Side-chain changes in a minibinder against a Sphingomonas DUF2314 protein

The target, a DUF2314 domain-containing protein from Sphingomonas: MPCLFALALCAMAPVLPAQAKKHDPIVDIAKGKPEMAAAIRKARAGLPGFWQRAAAPGPGESYFLIKFDLVPGEVDEYIWAQVITRAGGATTARLVNRPRAPGYAKGQEVQVTDAQVIDWSYVKDDVRVMGAETTRALLAMVPPAEAAALRRSHGWD

The starting binder, 76 residues long: MIRLPFQIDKLEGGTKYTEYEVTALDGGYSKFLVRKAIVIVDDDDEDDYELEEYKEYTINRLEAIIFIFELMFDNR

In silico complex, binder last:
């Protein structure tokens, strides 16, 4: 798989192992921080508006996701899923990430209660991520150059 | 460039990393290059590593947004 080249001027080697060893996982750094708790509270406060938009998307609004506690009380795993249907405070959503918990798979439809949800997002005009308060909180904990790139990719600049 | 390790496994005498780099390919941030590597690094010598997998592929903006969510939360 020798796809190097002029476009990849910065790093010709496979992922830089020295940098890998120096990386702390951002999720571990964020665990238990007041800023993350505040982000979760803000996200939850916005859920009623999110549900209204997911039920009747406006122009340019698409890809409605929730982040939720996959196995409450057992495994400390939060995961994103695409909203499929919602009725009576219960949501059917399709996992968009590979779960670690046994018995689950990427692409699987699961039932999610509002109490499990800690964040939400949708995309506006194909360029701007709305919501994602927990992701925004994590940006304060990454190096500035990476934070800037994340803001650009999410339309937050 | 976004670089976040999302999987770290401990092995006898080493640590296994699965790492991704996500780099915008244009100024409009509409396409991205993903570089995936799986390496085993010696616990006592950071420069002594074994490359187990290497891939490069492109993704669009929506795919990148989803993938970055995965990288930021599925890091074990």
């Amino acid at each position: 798989m020798p796809c190097l080249f002029a476009l990849a001027l910065c790093a010709m080697a496979p992922v830089l192992p020295a940098q890998a060893k120096k990386h702390d996982p951002i999720v571990d750094i964020a665990k238990g921080k007041p800023e993350m708790a505040a982000a979760i509270r803000k996200a939850r406060a916005g859920l009623p508006g999110f549900w209204q938009r997911a039920a009747a998307p406006g122009p340019g609004e698409s890809y409605f996701l929730i982040k939720f506690d996959l196995v409450p009380g057992e495994v400390d795993e939060y995961i994103w899923a695409q909203v499929i249907t919602r009725a009576g405070g219960a949501t059917t959503a399709r996992l968009v990430n590979r779960p670690r918990a046994p018995g689950y798979a990427k692409g699987q439809e699961v039932q999610v209660t509002d109490a499990q949800v800690i964040d939400w997002s949708y995309v506006k005009d194909d360029v701007r991520v709305m919501g994602a308060e927990t992701t925004r909180a994590l940006l304060a904990m990454v190096p500035p150059a990476e934070a800037a790139a994340l803001r650009r990719s999410h339309g937050w600049d | 460039m976004i670089r976040l390790p999302f999987q770290i496994d401990k092995l006898e005498g080493g640590t296994k990393y699965t790492e991704y780099e996500v780099t915008a390919l244009d100024g409009g941030y509409s396409k991205f290059l993903v570089r995936k590597a799986i390496v085993i690094v010696d616990d006592d010598d950071e420069d002594d590593y074994e490359l187990e997998e290497y891939k490069e592929y492109t993704i669009n903006r929506l795919e990148a947004i989803i993938f970055i969510f995965e990288l930021m939360f599925d890091n074990r």

The site is a largely nonpolar surface that includes target Y63, L65, W80, V127 and V129, flanked by a target helix carrying A149, L150, R152, S153 and H154. The binder lays its own helix across this surface, and its loops and strands touch the edges. Every structure and outcome here is a prediction, and none rests on a binding measurement.

Each mutant is compared with the reference, the best design up to that point. Mutations are always in the binder.

Problem 1. F69, on the binder helix, rests against target L65, W80, S121 and A132. What does F69->D do? Solution. It scores about level with the reference and is not kept. The binder shifts, and D69 forms a salt bridge with target K67 and hydrogen bonds with W80 and T135. These polar contacts may offset the lost ring, although contacts also change elsewhere along the helix.

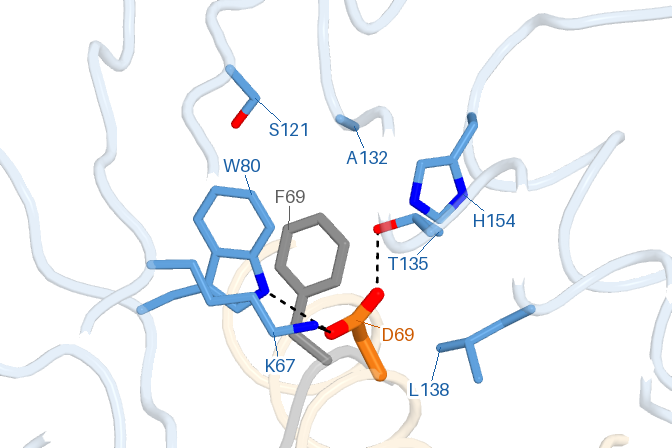
F69->D, with the old side chain in gray, the new one in orange, and target residues including K67, W80 and T135 in blue. These views use one predicted model apiece and draw its polar contacts as dashes; only those that persist from model to model count as bonds in the text.

Problem 2. I65, also on the helix, touches target V129. How does I65->L fare? Solution. It scores below the reference, and the binder cannot be placed reliably. Leucine is the same size but branches farther from the backbone, so shape may matter here as well as nonpolar character.

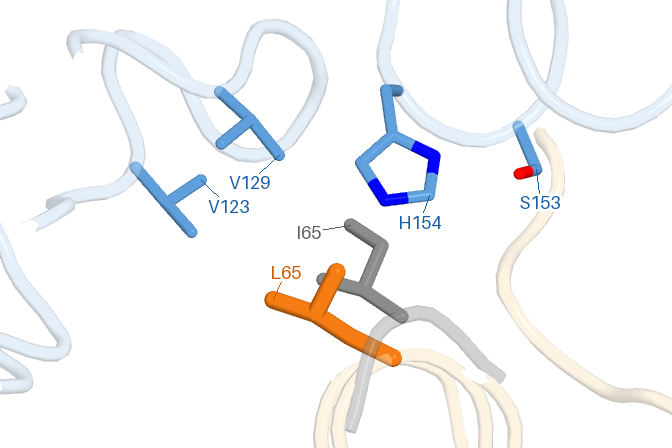
I65->L beside target V123, V129, S153 and H154.

Problem 3. Strand residue E19 touches target V15 and hydrogen bonds to the backbone of A20, while the binder's loop residue Y29 lies against target R152 and S153. What follows from E19->I/Y29->D? Solution. The pair is computed to be unfavorable, leaving no dependable model of the complex. Isoleucine cannot make the side-chain hydrogen bond, and aspartate lacks tyrosine's broad face. Either loss could be responsible.

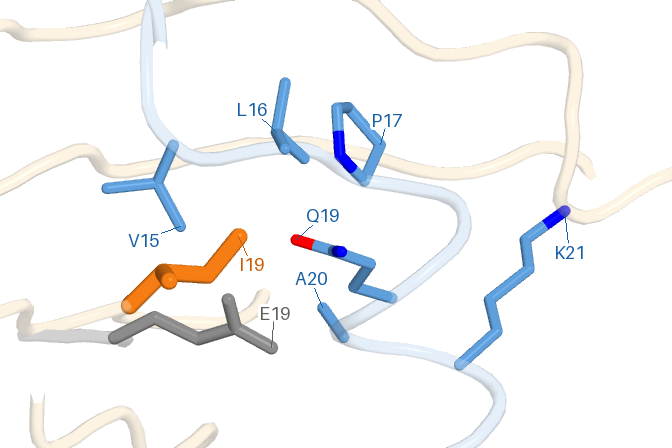
E19->I overlaid on the reference pose, near target V15, A20 and K21.

Problem 4. Helix residue L62 leans on target Y63. What is the effect of L62->F? Solution. The mutant scores below the reference, and its position on the target is uncertain. Aromatic rings can pack well together, but a rigid phenyl group may not fit this space.

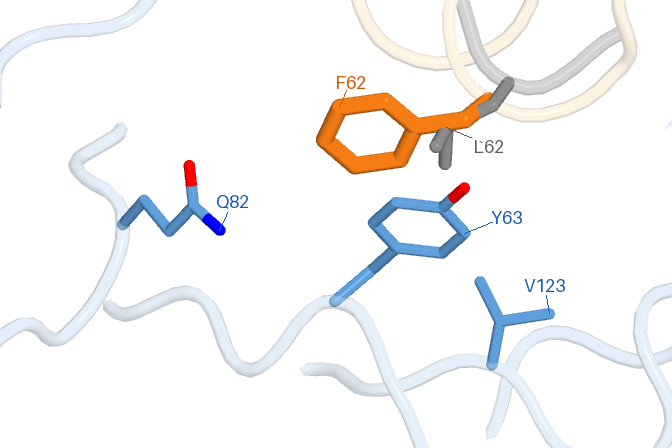
L62->F with target Y63, Q82 and V123.

Problem 5. From the helix, R61 lies along target V127 and hydrogen bonds to the backbone of R152 and S153. What happens with R61->W? Solution. The change is computed to be unfavorable, and no clear binding arrangement emerges. Arginine probably reaches exposed carbonyls at the end of the target helix, which a bulky indole would struggle to engage in the same way.

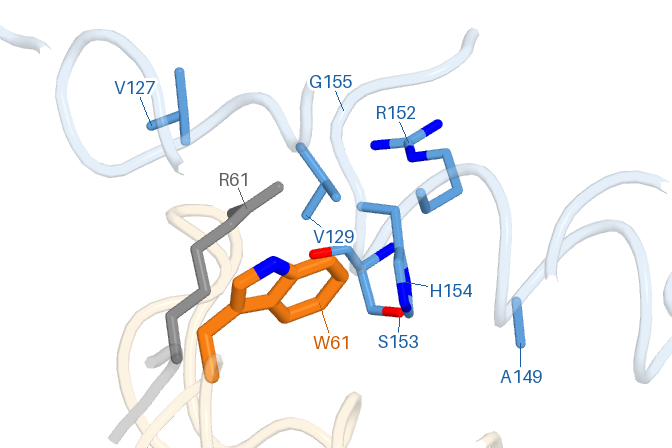
R61->W overlaid on the reference pose, near target V127, R152 and S153.

Problem 6. Y29 covers target R152 and S153. How does Y29->Q compare? Solution. It scores below the reference, with no trustworthy placement. Glutamine can hydrogen bond but has no ring to lay over these residues. A need for that flat surface would also fit mutant 3, which has aspartate here.

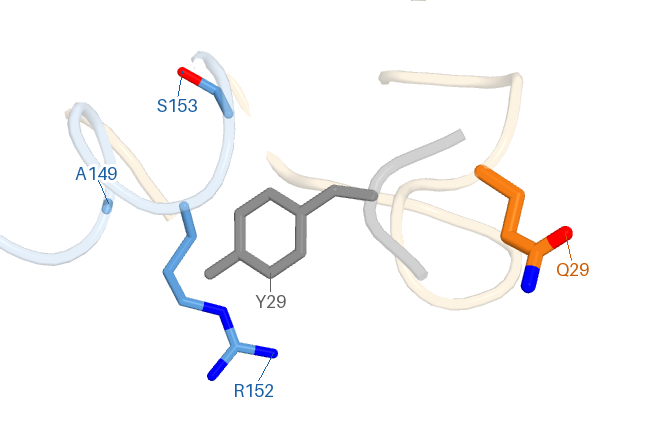
Y29->Q overlaid on the reference pose, beside target A149, R152 and S153.

Problem 7. In the binder's loops, D45 has no lasting target contact and F73 touches target L138. What comes of D45->N/F73->M? Solution. The result is essentially a tie, and the reference stays. N45 remains free of the target, while M73 settles against target K67 and Y78. The flexible methionine may simply trade one patch of packing for another.

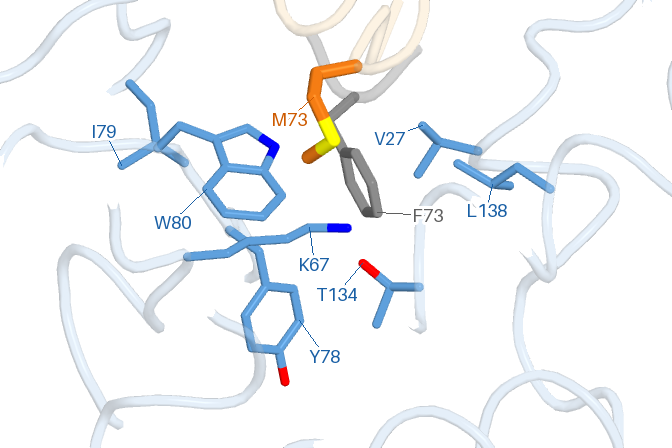
F73->M among target K67, Y78, W80 and L138.

Problem 8. Strand residue K55 makes no steady contact, whereas R61 bonds to the target backbone at R152 and S153. What does K55->V/R61->K do? Solution. It scores below the reference and has no well-defined docking position. Lysine keeps the charge at 61 but lacks arginine's forked hydrogen-bonding head. That may explain the drop, though K55->V could contribute.

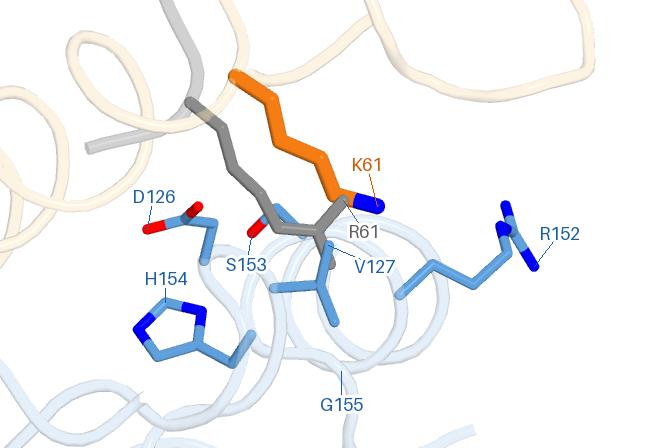
R61->K with target D126, V127, R152 and S153.

Problem 9. I2, in the binder's opening loop, sits against target A149 and L150. How does I2->K fare? Solution. It is computed to be unfavorable, and the model is too uncertain to show new contacts. A charged side chain is probably a poor cover for this nonpolar face of the target helix.

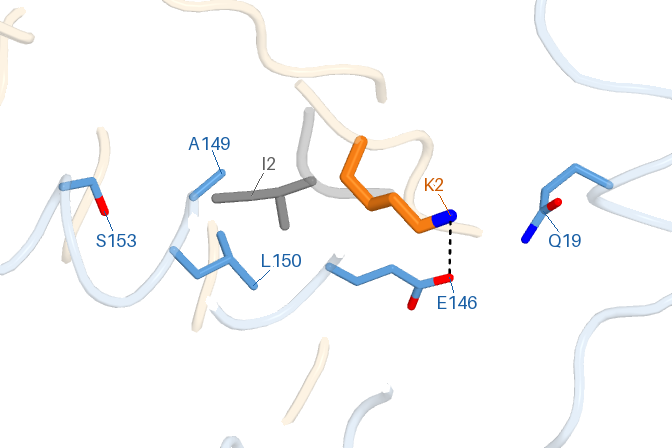
I2->K near target E146, A149 and L150.

Problem 10. Neither loop residue F6 nor helix residue L71 touches the target consistently. What is the effect of F6->P/L71->N? Solution. The mutant scores far above the reference and replaces it. P6 still has no steady contact, and N71 only grazes target N97, but the binder shifts. Its L62 leaves target Y63, its L62 and I65 both meet target V123, and its D74 forms a salt bridge with target K67. The benefit seems indirect, perhaps from a stiffer loop or a reseated helix, and cannot be assigned to either mutation alone.

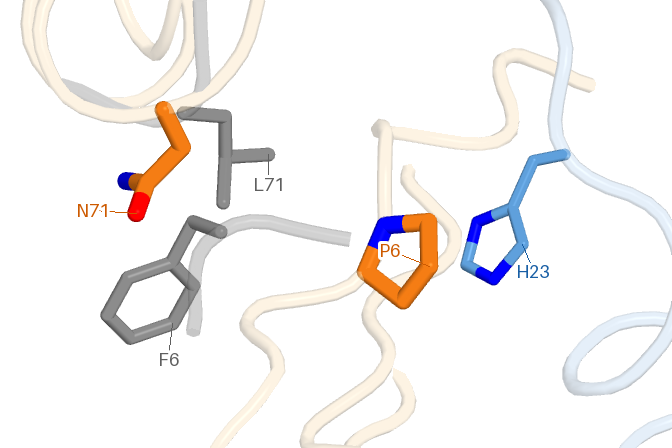
F6->P/L71->N with the binders superimposed and target H23 drawn.

Problem 11. R61 now hydrogen bonds to the backbone of target V127, R152 and S153, and rests against V127 and S153. What happens with R61->Y? Solution. It scores far below the reference, with no convincing bound position. Tyrosine's hydroxyl probably cannot link the target's strand and helix as arginine does.

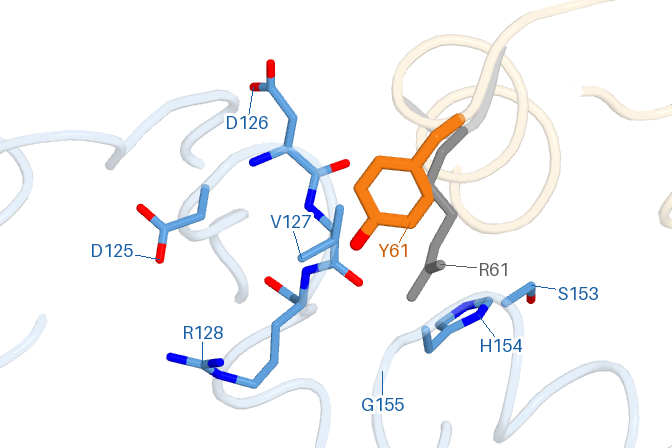
R61->Y overlaid on the reference pose, near target V127, S153 and H154.

Problem 12. With R61 making those same backbone contacts, what does R61->N do? Solution. It is computed to be strongly unfavorable, and the complex is poorly defined. Asparagine can donate hydrogen bonds but is likely too short to span the gap. Taken together, the tryptophan, lysine, tyrosine and asparagine mutants suggest a need for both arginine's reach and its head group.

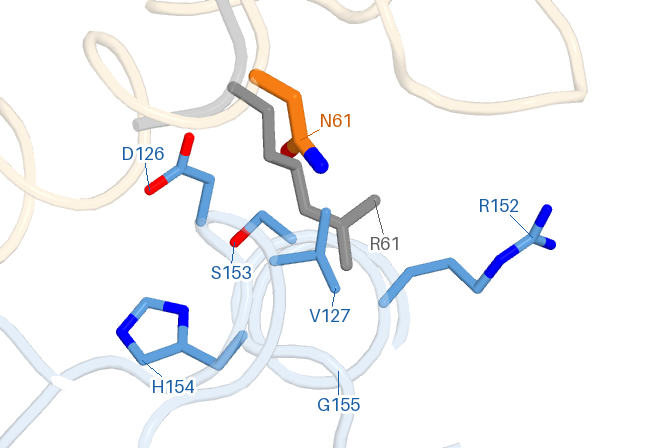
R61->N overlaid on the reference pose, beside target V127, R152 and S153.

Problem 13. F69 now contacts target Y63, L65, W80, S121 and V129, and its backbone bonds to target N97. How does F69->T compare? Solution. It scores above the reference and is carried forward. T69 keeps the W80 contact and the backbone bond. Binder E70 gains a hydrogen bond to target Y63 and binder N75 meets target E77, while the salt bridge from binder D74 is lost. Since aspartate is also tolerated in mutant 1, the ring seems dispensable, and a smaller residue may let its neighbors settle better.

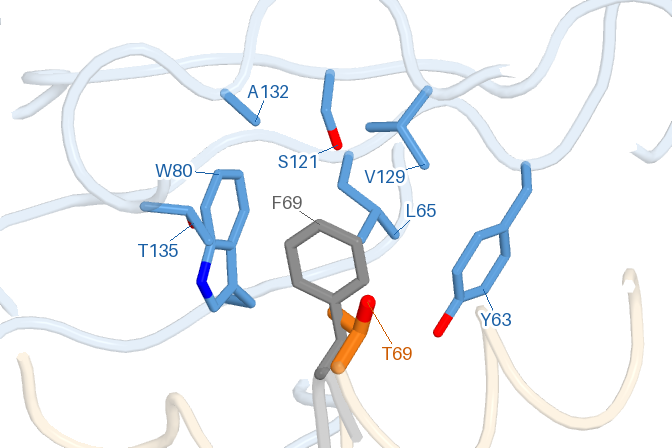
F69->T among target Y63, L65, W80 and V129.

Problem 14. Loop residue E46 has no stable target contact in this reference. What follows from E46->R? Solution. The mutant scores about the same and is set aside. R46 merely brushes target K21, so the position is probably too peripheral for the charge reversal to matter.

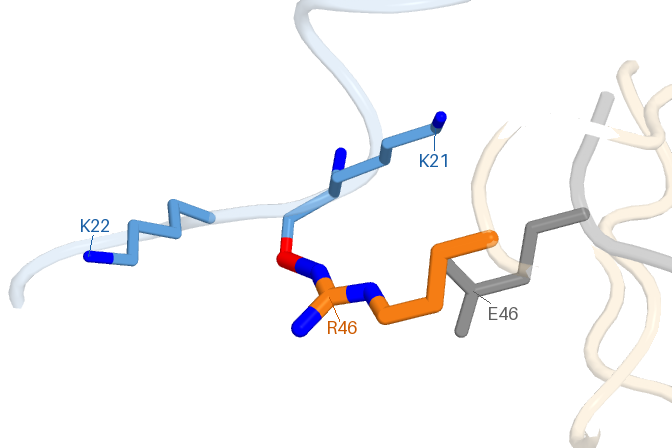
E46->R near target K21 and K22.

Problem 15. L62 touches target V123 and D126. In the binder's tail, N75 touches target E77 and bonds backbone to backbone with Y78. What does L62->K/N75->Q do? Solution. It is computed to be roughly neutral, so the reference stands. In a shifted pose, K62 hydrogen bonds to target S62 and forms a salt bridge with D126. Binder Q75 makes a backbone hydrogen bond to target K67, and binder F73 loses target T135. Gains and losses may cancel, with flexible lysine finding polar partners at a position where phenylalanine fares poorly.

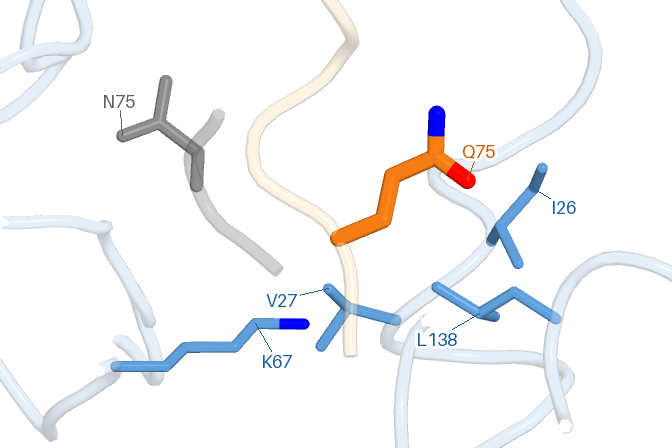
N75->Q with the binders superimposed, near target I26, V27, K67 and L138.

Problem 16. Loop residue D47 has no persistent contact with the target. How does D47->I fare? Solution. It scores far below the reference, and no reliable complex is predicted. The contacts do not explain this. Aspartate often supports turns, so a branched nonpolar replacement might disturb the binder's own loop.

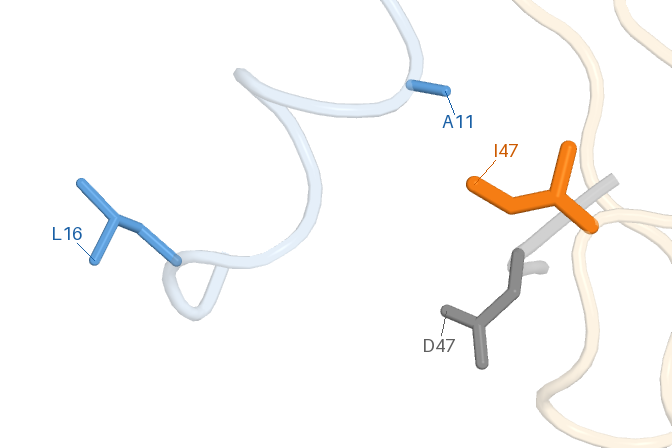
D47->I with target A11 and L16.

Problem 17. M72, just past the binder helix, lies against target L150. What is the effect of M72->G? Solution. It is computed to be favorable and joins the reference. G72 only skims target N97, but the pose moves. Binder D74 now presses against target W80 and hydrogen bonds to W80 and T135. Binder E70 loses a salt bridge with target K106, and binder N75 leaves target E77. Glycine's backbone freedom may give the tail an easier path out of the helix.

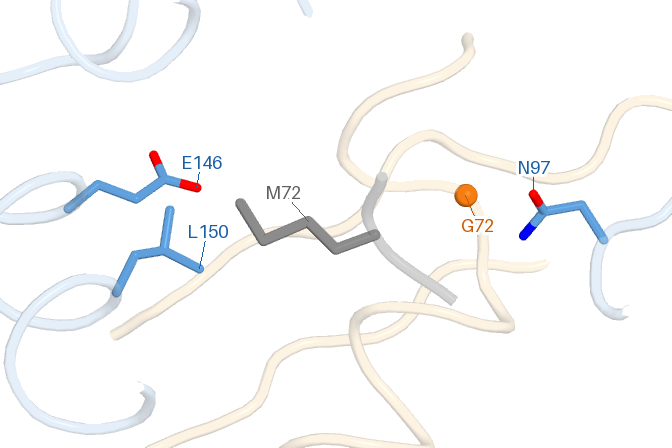
M72->G near target N97, E146 and L150.

Problem 18. Tail residue D74 hydrogen bonds to target W80 and T135, touches L138, and makes a backbone hydrogen bond to K67. What happens with D74->P? Solution. It scores on a par with the reference and is not adopted. P74 holds no steady contact, while binder T69 gains target Y63 and binder E70 regains its salt bridge with target K106. These may compensate, which suggests that the D74 contacts are replaceable.

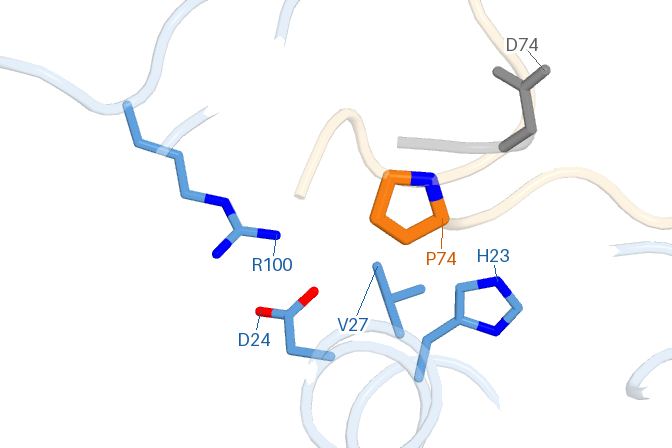
D74->P with the binders superimposed, near target H23, D24, V27 and R100.

The best design is mutant 17, which carries F6->P/F69->T/L71->N/M72->G and scores far above the start, with a confidently predicted interface.

Its sequence: MIRLPPQIDKLEGGTKYTEYEVTALDGGYSKFLVRKAIVIVDDDDEDDYELEEYKEYTINRLEAIIFITENGFDNR

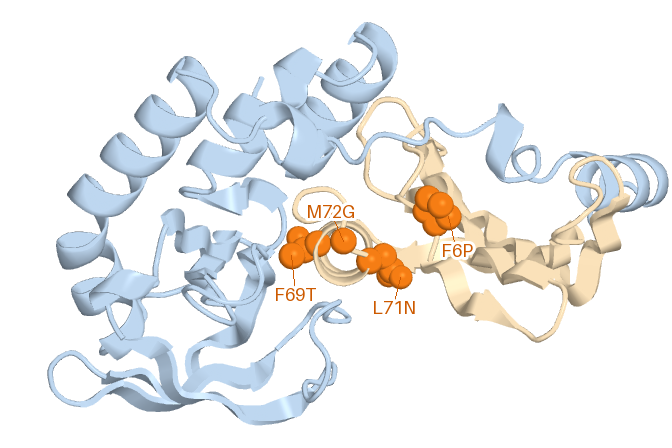
The whole final complex, with the target in pale blue, the binder in pale orange and the side chains that differ from the start as orange spheres.

Against this target, the predictions favor a binder helix anchored by arginine at 61, bonded to the backbone of target V127, R152 and S153. Around it they favor isoleucine at 65 against target V127 and V129, a nonpolar residue at 2 over target A149 and L150, and tyrosine at 29 across target R152 and S153. Leucine suits position 62, and lysine is tolerated there alongside N75->Q.

Toward the end of the helix, the predictions prefer less nonpolar bulk: threonine at 69 beside target W80, glycine at 72, and asparagine at 71 together with proline at 6. The tail from 73 to 75 accepts several arrangements, and position 46 takes either charge. The changes to avoid, as modelled, are replacing R61, removing the ring at 29, and placing leucine at 65, phenylalanine at 62, lysine at 2 or isoleucine at 47.